Biochemist: The surface this binder covers is a stretch of beta strands and the loops around them, on an RNA 2',3'-cyclic phosphodiesterase from Halobacillus. The binder is a helical miniprotein of 63 residues.

The target sequence is MSSHYFIGIPIKSSVREKCASWQQELLHSMSYKVWTNPNDLHITLKFLGACTKKQIDEWAAQLTKIEALYSFSLKIGPAGTFGDKKRPRVFFVKVERQPLLLEMKNRIEEIGELLGFPREKRDYSPHITLAKKWQDGESPLYKGTDDFNDEIALKIDRFHIYKIHPRSKPKYEIVATFNLKEDGRWRNL

The binder starts as QEYDIEDKEAFVATARAAYEELGYDNEEEFERFAKDAFDMYKLYYPGSKTFTYEDLLAIGTFL

Co-folded model of the target and the binder:
């Protein structure tokens, strides 16, 4: 029996609350069909597609190798949109292309190749989706997105394999967790 | 139910059913959804000759 999975970074509760506040502020002025449930907020690392339980176990075993990397911080923001500015398909928060994030992404792609999963060919554009699927009318959004230019620090210290439940709210179930090492430099107190 | 990936009418009909189950109703955006779903399917299931409704539903959830 196959289910559908992806690998992603969770959004910690304080940053999750900030993102949720942005969503609530804009909910009545931006005509999106889907507003991401705050418990589903994430940064995607790799979509896996349909996997058997055995394939997920193989992924989990290999992903423990990523736990040798140290945790790091990156910046998120500003908010932005993809698509037509009058009817933007996606409302998102930009994620810094921090070198350790890119190394983590590349190591995950190498594991995928080892396990027979295709390497992502598109350029990696890390982001947090806040809303998608524009409904009707024209958006005042292109003015509003300029108002959300805040940058927020996010500590990256873990990632998960997520199972996708299309008919649930929230939709994503954590099925494995991988913790990065703590940065030891602060220990010189 | 498995469908032949080369049966474009079956793919579009299946994508529409998934689109509607996800609660979407914008006809202007449906064609983009179907194209994006097909491109994502080909990217992540290279060499597969068939697709299922659950494949498209999960892809559409992630799109």
């Amino acid at each position: 029996m196959s289910s559908h999975y992806f690998i992603g970074i969770p959004i910690k509760s304080s940053v999750r609350e900030k993102c949720a506040s942005w969503q609530q502020e804009l909910l009545h002025s931006m005509s999106y069909k889907v507003w991401t449930n705050p418990n589903d907020l994430h940064i995607t690392l790799k979509f896996l597609g349909a996997c058997t339980k055995k394939q997920i176990d193989e992924w989990a075993a290999q992903l423990t190798k990523i736990e040798a990397l140290y945790s790091f911080s990156l910046k998120i923001g500003p908010a932005g949109t993809f698509g037509d500015k009058k009817r933007p398909r996606v409302f998102f928060v930009k994620v810094e292309r921090q070198p350790l994030l890119l190394e983590m992404k590349n190591r995950i792609e190498e594991i995928g190749e080892l396990l027979g999963f295709p390497r992502e060919k598109r350029d990696y554009s890390p982001h947090i989706t806040l809303a998608k699927k524009w409904q009707d009318g024209e958006s005042p959004l292109y003015k509003g997105t300029d108002d959300f230019n805040d940058e927020i620090a996010l500590k990256i210290d873990r990632f998960h394999i997520y199972k996708i439940h299309p008919r649930s709210k929230p939709k994503y179930e954590i099925v494995a967790t991988f913790n990065l090492k703590e940065d030891g430099r602060w220990r010189n107190l | 139910q498995e469908y032949d990936i080369e049966d474009k009418e079956a793919f579009v009909a299946t994508a529409r059913a998934a689109y509607e189950e996800l609660g979407y109703d914008n006809e202007e955006e449906f064609e983009r959804f179907a194209k994006d779903a097909f491109d994502m399917y080909k990217l992540y299931y290279p060499g597969s000759k068939t697709f299922t409704y659950e494949d498209l539903l999960a892809i559409g959830t992630f799109l």

Structural biologist: The structures and binding effects we discuss are all computed, and none is measured. In the starting model, the binder's third helix lies across the target's strands, its second helix sits by target Phe47, and the loop after its first helix reaches target Lys33.

Biochemist: The first round combines Ala58Glu and Phe62Tyr in the third helix. Ala58 rests on target His4, and Phe62 on target Phe6, Thr44 and Phe47. Is predicted binding impaired?

Structural biologist: Yes, severely, so we keep the starting sequence as parent. No reliable bound structure emerges. An added charge or hydroxyl may be hard to bury here, but I can't separate the two changes.

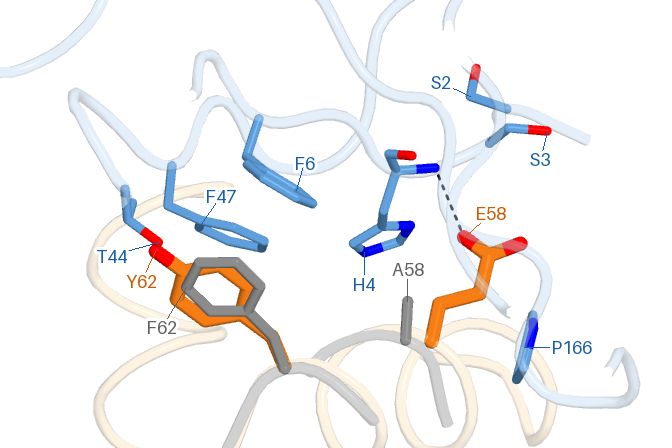
Phe62Tyr and Ala58Glu near target His4, Phe6, Thr44 and Phe47, with old side chains gray, new ones orange and target residues blue. In every panel, a dashed line is a polar contact in that particular model; only those that persist from model to model count as bonds in the text.

Biochemist: Next come Glu21Lys and Leu63Met. Glu21, in the first helix, forms a salt bridge with target Arg167, while the terminal Leu63 grazes target Lys132 and Lys133. Should we expect a gain of binding?

Structural biologist: No, a loss is predicted, and both are dropped. Lys21 puts a positive charge against Arg167, Met63 only brushes Lys132, and binder Met40 leaves target Phe47. Repulsion is a plausible cause, though it isn't isolated.

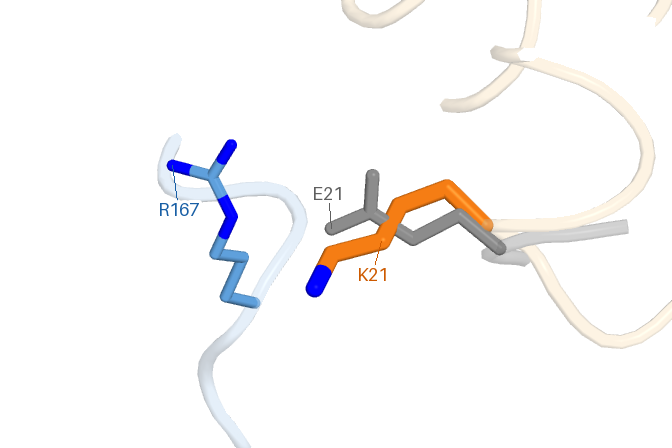
Glu21Lys beside target Arg167.

Biochemist: Identify the impact of Ala58Lys alone, at that small residue against target His4.

Structural biologist: Predicted binding strength decreases, so alanine stays. The binder settles differently, with Lys58 against target Phe47. Given the glutamate variant too, I suspect there is little room for a long, charged side chain.

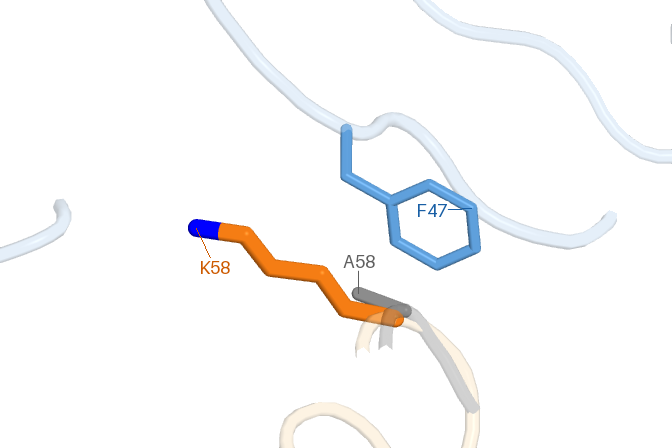
Ala58Lys and target Phe47, with the old binder superimposed on the new pose.

Biochemist: Now Ala18Val and Pro46Arg. Ala18, in the first helix, has no lasting target contact, and Pro46, in the loop after the second helix, lies against target Pro118. Would this bind better or worse than the parent sequence?

Structural biologist: Better, by prediction, and it becomes the parent. Val18 still makes no stable contact, but Arg46 hydrogen-bonds to the backbone of target Leu48 and Ala50 and packs against Phe117. Arginine has reach and hydrogen-bond donors that proline lacks, though this pair can't settle the credit.

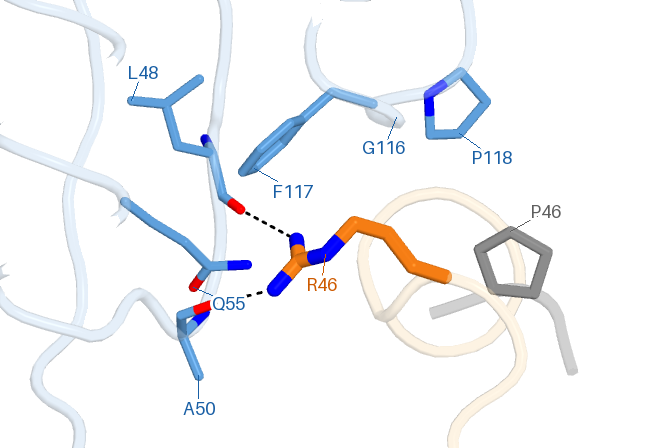
Pro46Arg among target Leu48, Ala50, Phe117 and Pro118.

Biochemist: Asn26, in the loop before the second helix, only skims target Trp134 in this parent. How would you describe the impact of Asn26Asp?

Structural biologist: Negligible in the prediction, so it isn't kept. Asp26 gains a salt bridge with target Arg87, while binder Leu63 loses a backbone hydrogen bond to target Lys132. The two may offset each other.

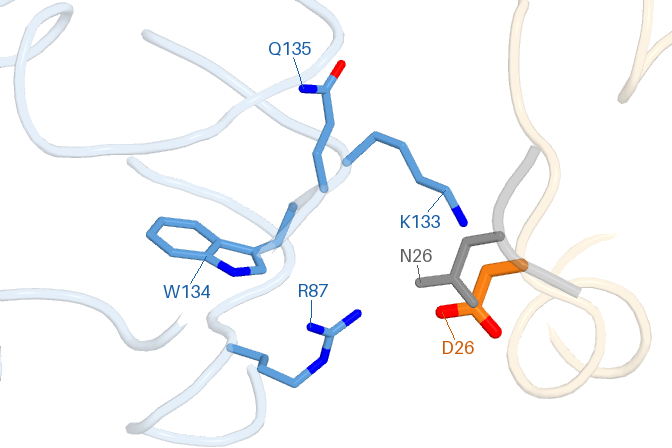
Asn26Asp near target Arg87 and Trp134.

Biochemist: Tyr53, in the third helix, makes only glancing contact with target Arg167. Would Tyr53Trp be a stronger or a weaker candidate?

Structural biologist: Much weaker, the modelling suggests, and tyrosine stays. Tryptophan gains no real contact, and neighboring Glu54 loses its salt bridge to Arg167. The larger ring might disturb the helix's seating, though the contacts hardly explain so large a drop.

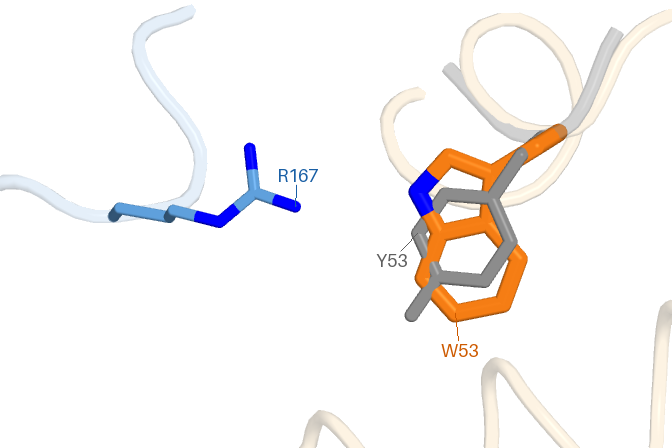
Tyr53Trp beside target Arg167.

Biochemist: Take Gly23Tyr with Arg32Ser. Loop residue Gly23 makes a backbone hydrogen bond to target Lys33. Arg32, in the second helix, lies against target Arg89 despite their like charges. Is binding impaired?

Structural biologist: Yes, in the model, so neither is kept. Tyr23 retains the hydrogen bond and packs on target Lys33, Val34 and Lys133, but binder Tyr24 loses those same three contacts. One ring apparently just displaces another. Ser32 has no lasting contact, and either change could be responsible.

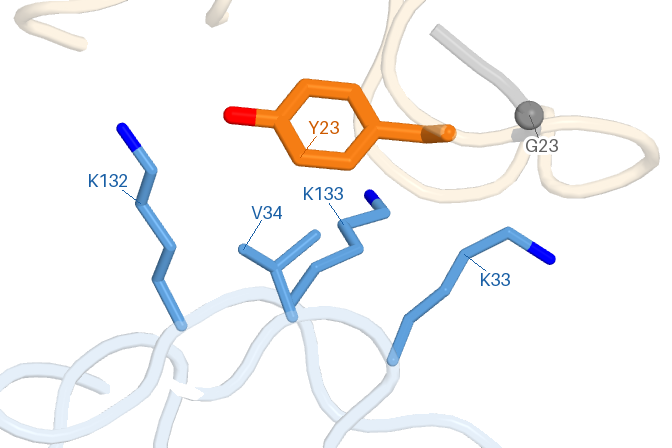
Gly23Tyr with target Lys33, Val34 and Lys133.

Biochemist: Tyr45, at the end of the second helix, packs against target His4, Gly49 and Ala50. Should Tyr45Ser be considered a gain-of-binding variant?

Structural biologist: Yes, it is predicted to gain binding, and it becomes the parent sequence. Serine makes no persistent contact itself, but binder Asp55 now packs on target His4, and binder Phe62 on target Ile164. Removing the ring may let the third helix seat more closely.

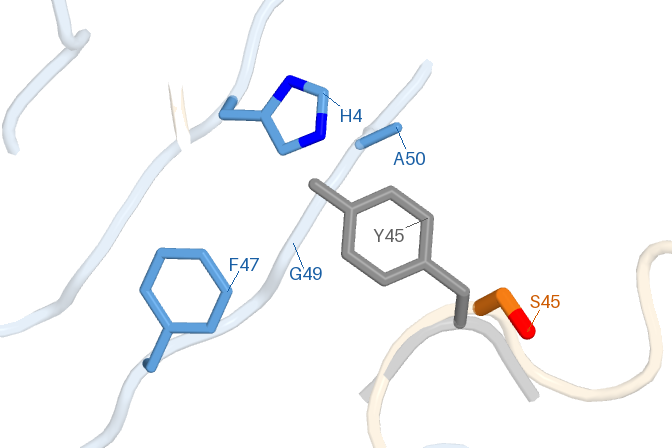
Tyr45Ser near target His4, Gly49 and Ala50.

Biochemist: Then Asp55Glu and Leu57Val, both in the third helix. Asp55 meets target His4, and Leu57 lies on target Pro166 and Arg167. What is the impact on binding strength?

Structural biologist: It decreases sharply in the prediction, and the parent stands. Glu55 still meets His4, but Val57 reaches only Pro166. Binder Ile59 also leaves target Phe47, although Asn26 gains a hydrogen bond to the backbone of target Trp134. Valine is shorter and less suited to helices, but the longer acid could also shift the packing.

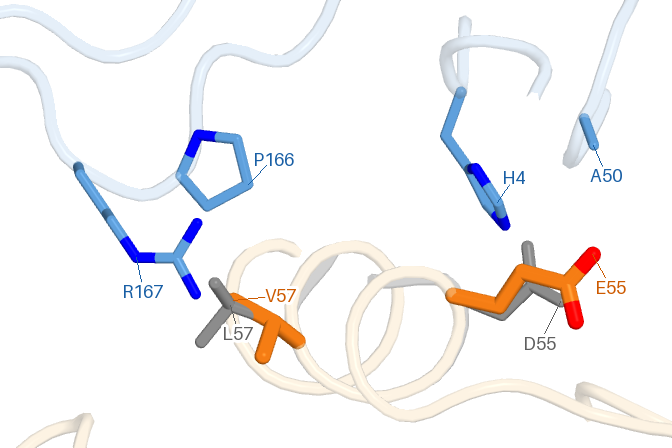
Leu57Val and Asp55Glu with target His4, Pro166 and Arg167.

Biochemist: Consider Glu20Lys and Thr61Val. Glu20, in the first helix, has no regular target contact. Thr61, in the third, packs on target Ile164, Pro166 and Lys171, and its backbone hydrogen-bonds to Lys132. Better or worse than the parent?

Structural biologist: Neither; predicted binding is about the same, and the pair is set aside. Lys20 finds no steady partner. Val61 keeps everything except the Ile164 contact, as might suit a residue so similar to threonine in shape.

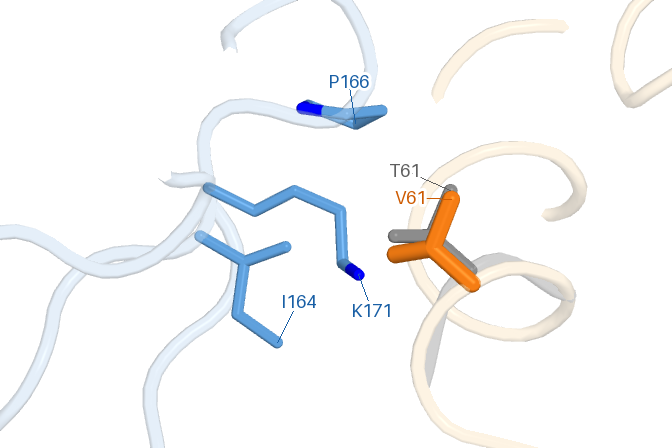
Thr61Val beside target Ile164, Pro166 and Lys171.

Biochemist: How would you describe Thr61Val by itself, starting from those same threonine contacts?

Structural biologist: Negligible for computed binding, so threonine remains. Valine again holds Lys132, Pro166 and Lys171 and releases Ile164. The hydrogen bond comes from the backbone, which is probably why the hydroxyl is dispensable.

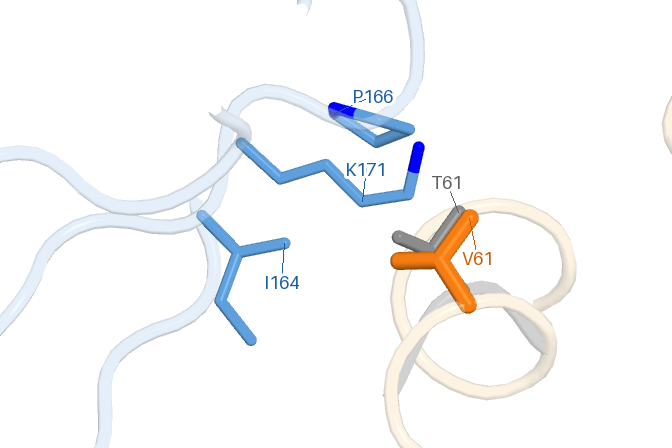
Thr61Val as a single change, with target Ile164, Pro166 and Lys171.

Biochemist: Pair Thr61Val with Arg46Pro. In this parent, Arg46 bonds to the backbone of target Leu48 and Ala50 and lies on Phe117 and Pro118. A stronger or a weaker candidate?

Structural biologist: Weaker, the prediction says, and it is dropped. Pro46 holds no lasting contact, while Val61 behaves as before. Since Thr61Val alone is neutral, this points to the loss of arginine, and supports its part in the earlier predicted gain.

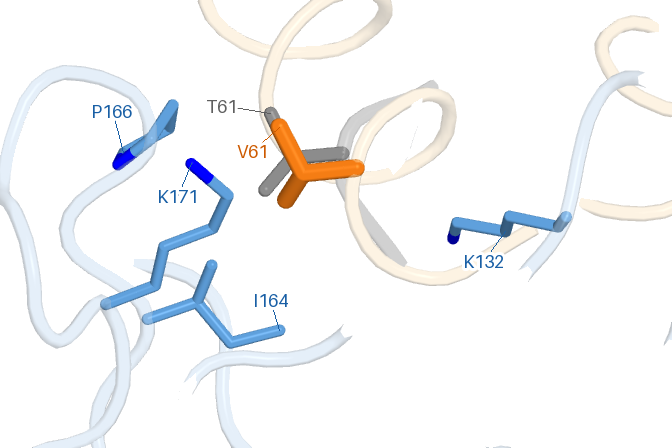
Thr61Val near target Lys132, Ile164, Pro166 and Lys171.

Biochemist: Now Arg46Glu with Leu57Val, replacing that same arginine and the leucine on target Pro166 and Arg167. Is binding impaired?

Structural biologist: Yes, heavily in the model, so the parent is unchanged. Glu46 merely brushes target Gln55, Gly116 and Phe117, and a carboxylate cannot donate hydrogen bonds to backbone carbonyls. Val57 again reaches only Pro166, and binder Thr61 leaves target Ile164. Both changes may contribute.

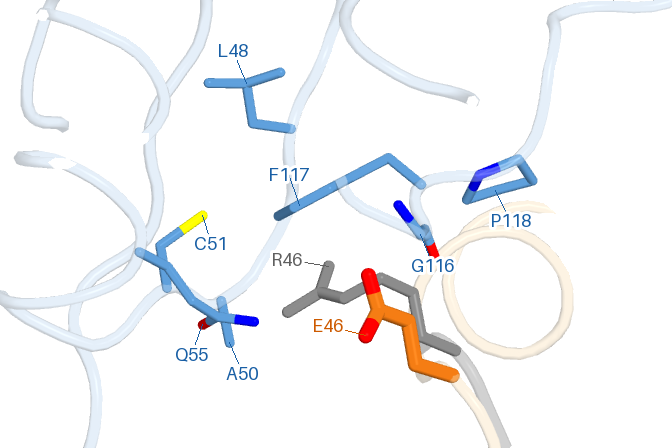
Arg46Glu amid target Leu48, Ala50, Gln55, Gly116 and Phe117.

Biochemist: Met40Pro and Tyr44Trp both fall in the second helix. Both old residues pack on target Phe47, and Tyr44 also touches Pro118 and hydrogen-bonds to Glu120. Does this variant gain binding?

Structural biologist: No, it is expected to lose binding, and isn't kept. Pro40 loses its contact. Trp44 packs on target Phe47 and Leu48 and bonds to the Phe47 backbone, but gives up Glu120 and Pro118. Binder Leu43 and Arg46 also leave Pro118, and Arg46 loses its bond to Leu48. Proline may distort the helix, or tryptophan may crowd its neighbors.

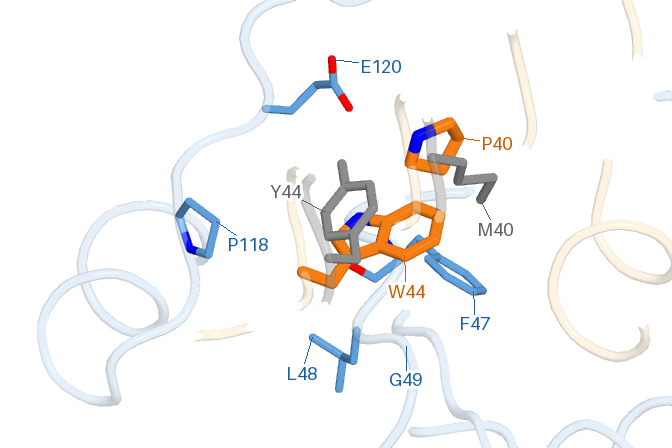
Tyr44Trp and Met40Pro by target Phe47, Leu48, Pro118 and Glu120.

Biochemist: Identify the impact of Arg32Asp with Arg46Ser. Arg32 lies against target Arg89, and Arg46 spans target Leu48, Ala50, Phe117 and Pro118.

Structural biologist: Computed binding strength decreases, so both arginines stay. Neither replacement keeps a stable contact, and Asp32 forms no salt bridge despite its opposite charge to Arg89. Both may simply be too short.

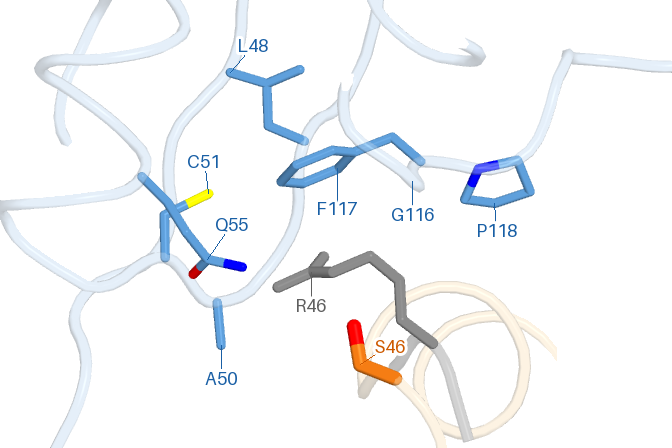
Arg46Ser near target Leu48, Ala50, Phe117 and Pro118.

Biochemist: Take Ala37Val with Thr61Val. Ala37, in the second helix, has no lasting target contact, and Thr61 still meets target Lys132, Ile164, Pro166 and Lys171. Would this bind better or worse than the parent sequence?

Structural biologist: Better, according to the model, and both carry forward. Val37 makes no steady target contact and Val61 again releases Ile164, but binder Phe62 gains target Tyr172. Thr61Val alone is neutral, so Val37 or the combination seems responsible. Internal packing might matter, but the contacts don't establish that.

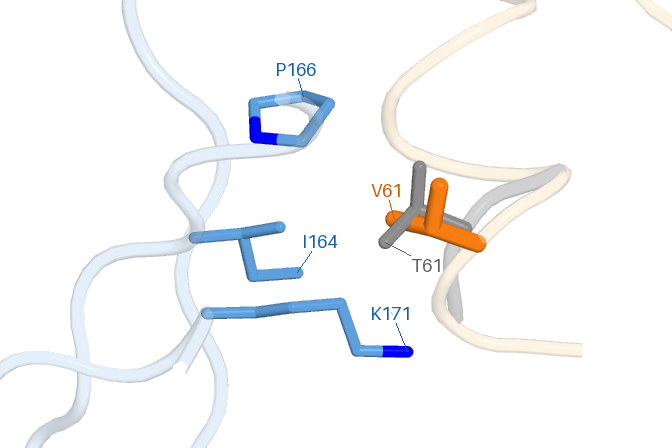
Thr61Val against target Ile164, Pro166 and Lys171.

Biochemist: Which design is best overall?

Structural biologist: That last one, carrying Ala18Val, Ala37Val, Tyr45Ser, Pro46Arg and Thr61Val. Its interface is modelled with confidence, and its predicted binding is far better than at the start.

Its sequence is QEYDIEDKEAFVATARAVYEELGYDNEEEFERFAKDVFDMYKLYSRGSKTFTYEDLLAIGVFL

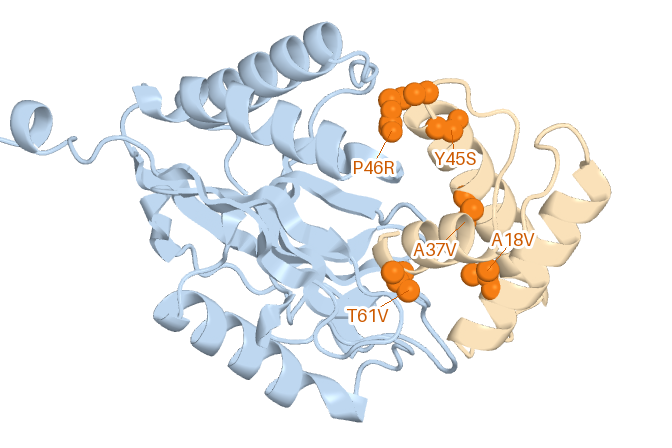
The final complex, with the target pale blue, the binder pale orange and side chains that differ from the start as orange spheres.

Biochemist: What does this target want from a binder?

Structural biologist: The predictions favor a largely nonpolar center around target Phe47, supplied by binder Met40, Tyr44, Ile59 and Phe62, with small Ala58 and Asp55 against target His4. They favor arginine at binder position 46, donating hydrogen bonds to the target backbone, and a small serine at 45. Around target Arg167, the best design keeps Glu21, Glu54 and Leu57, while Gly23 and Tyr24 hold the edge at target Lys33. Position 61 accepts threonine or valine, and valines at 18 and 37 accompany predicted gains without steady target contact.

The clearest things to avoid are lysine at 58, tryptophan at 53 and giving up Arg46. Lysine at 21, tyrosine at 23 or 62, short residues at 32, proline at 40, tryptophan at 44, glutamate at 55 or 58 and valine at 57 also merit caution, though each appears only alongside another change.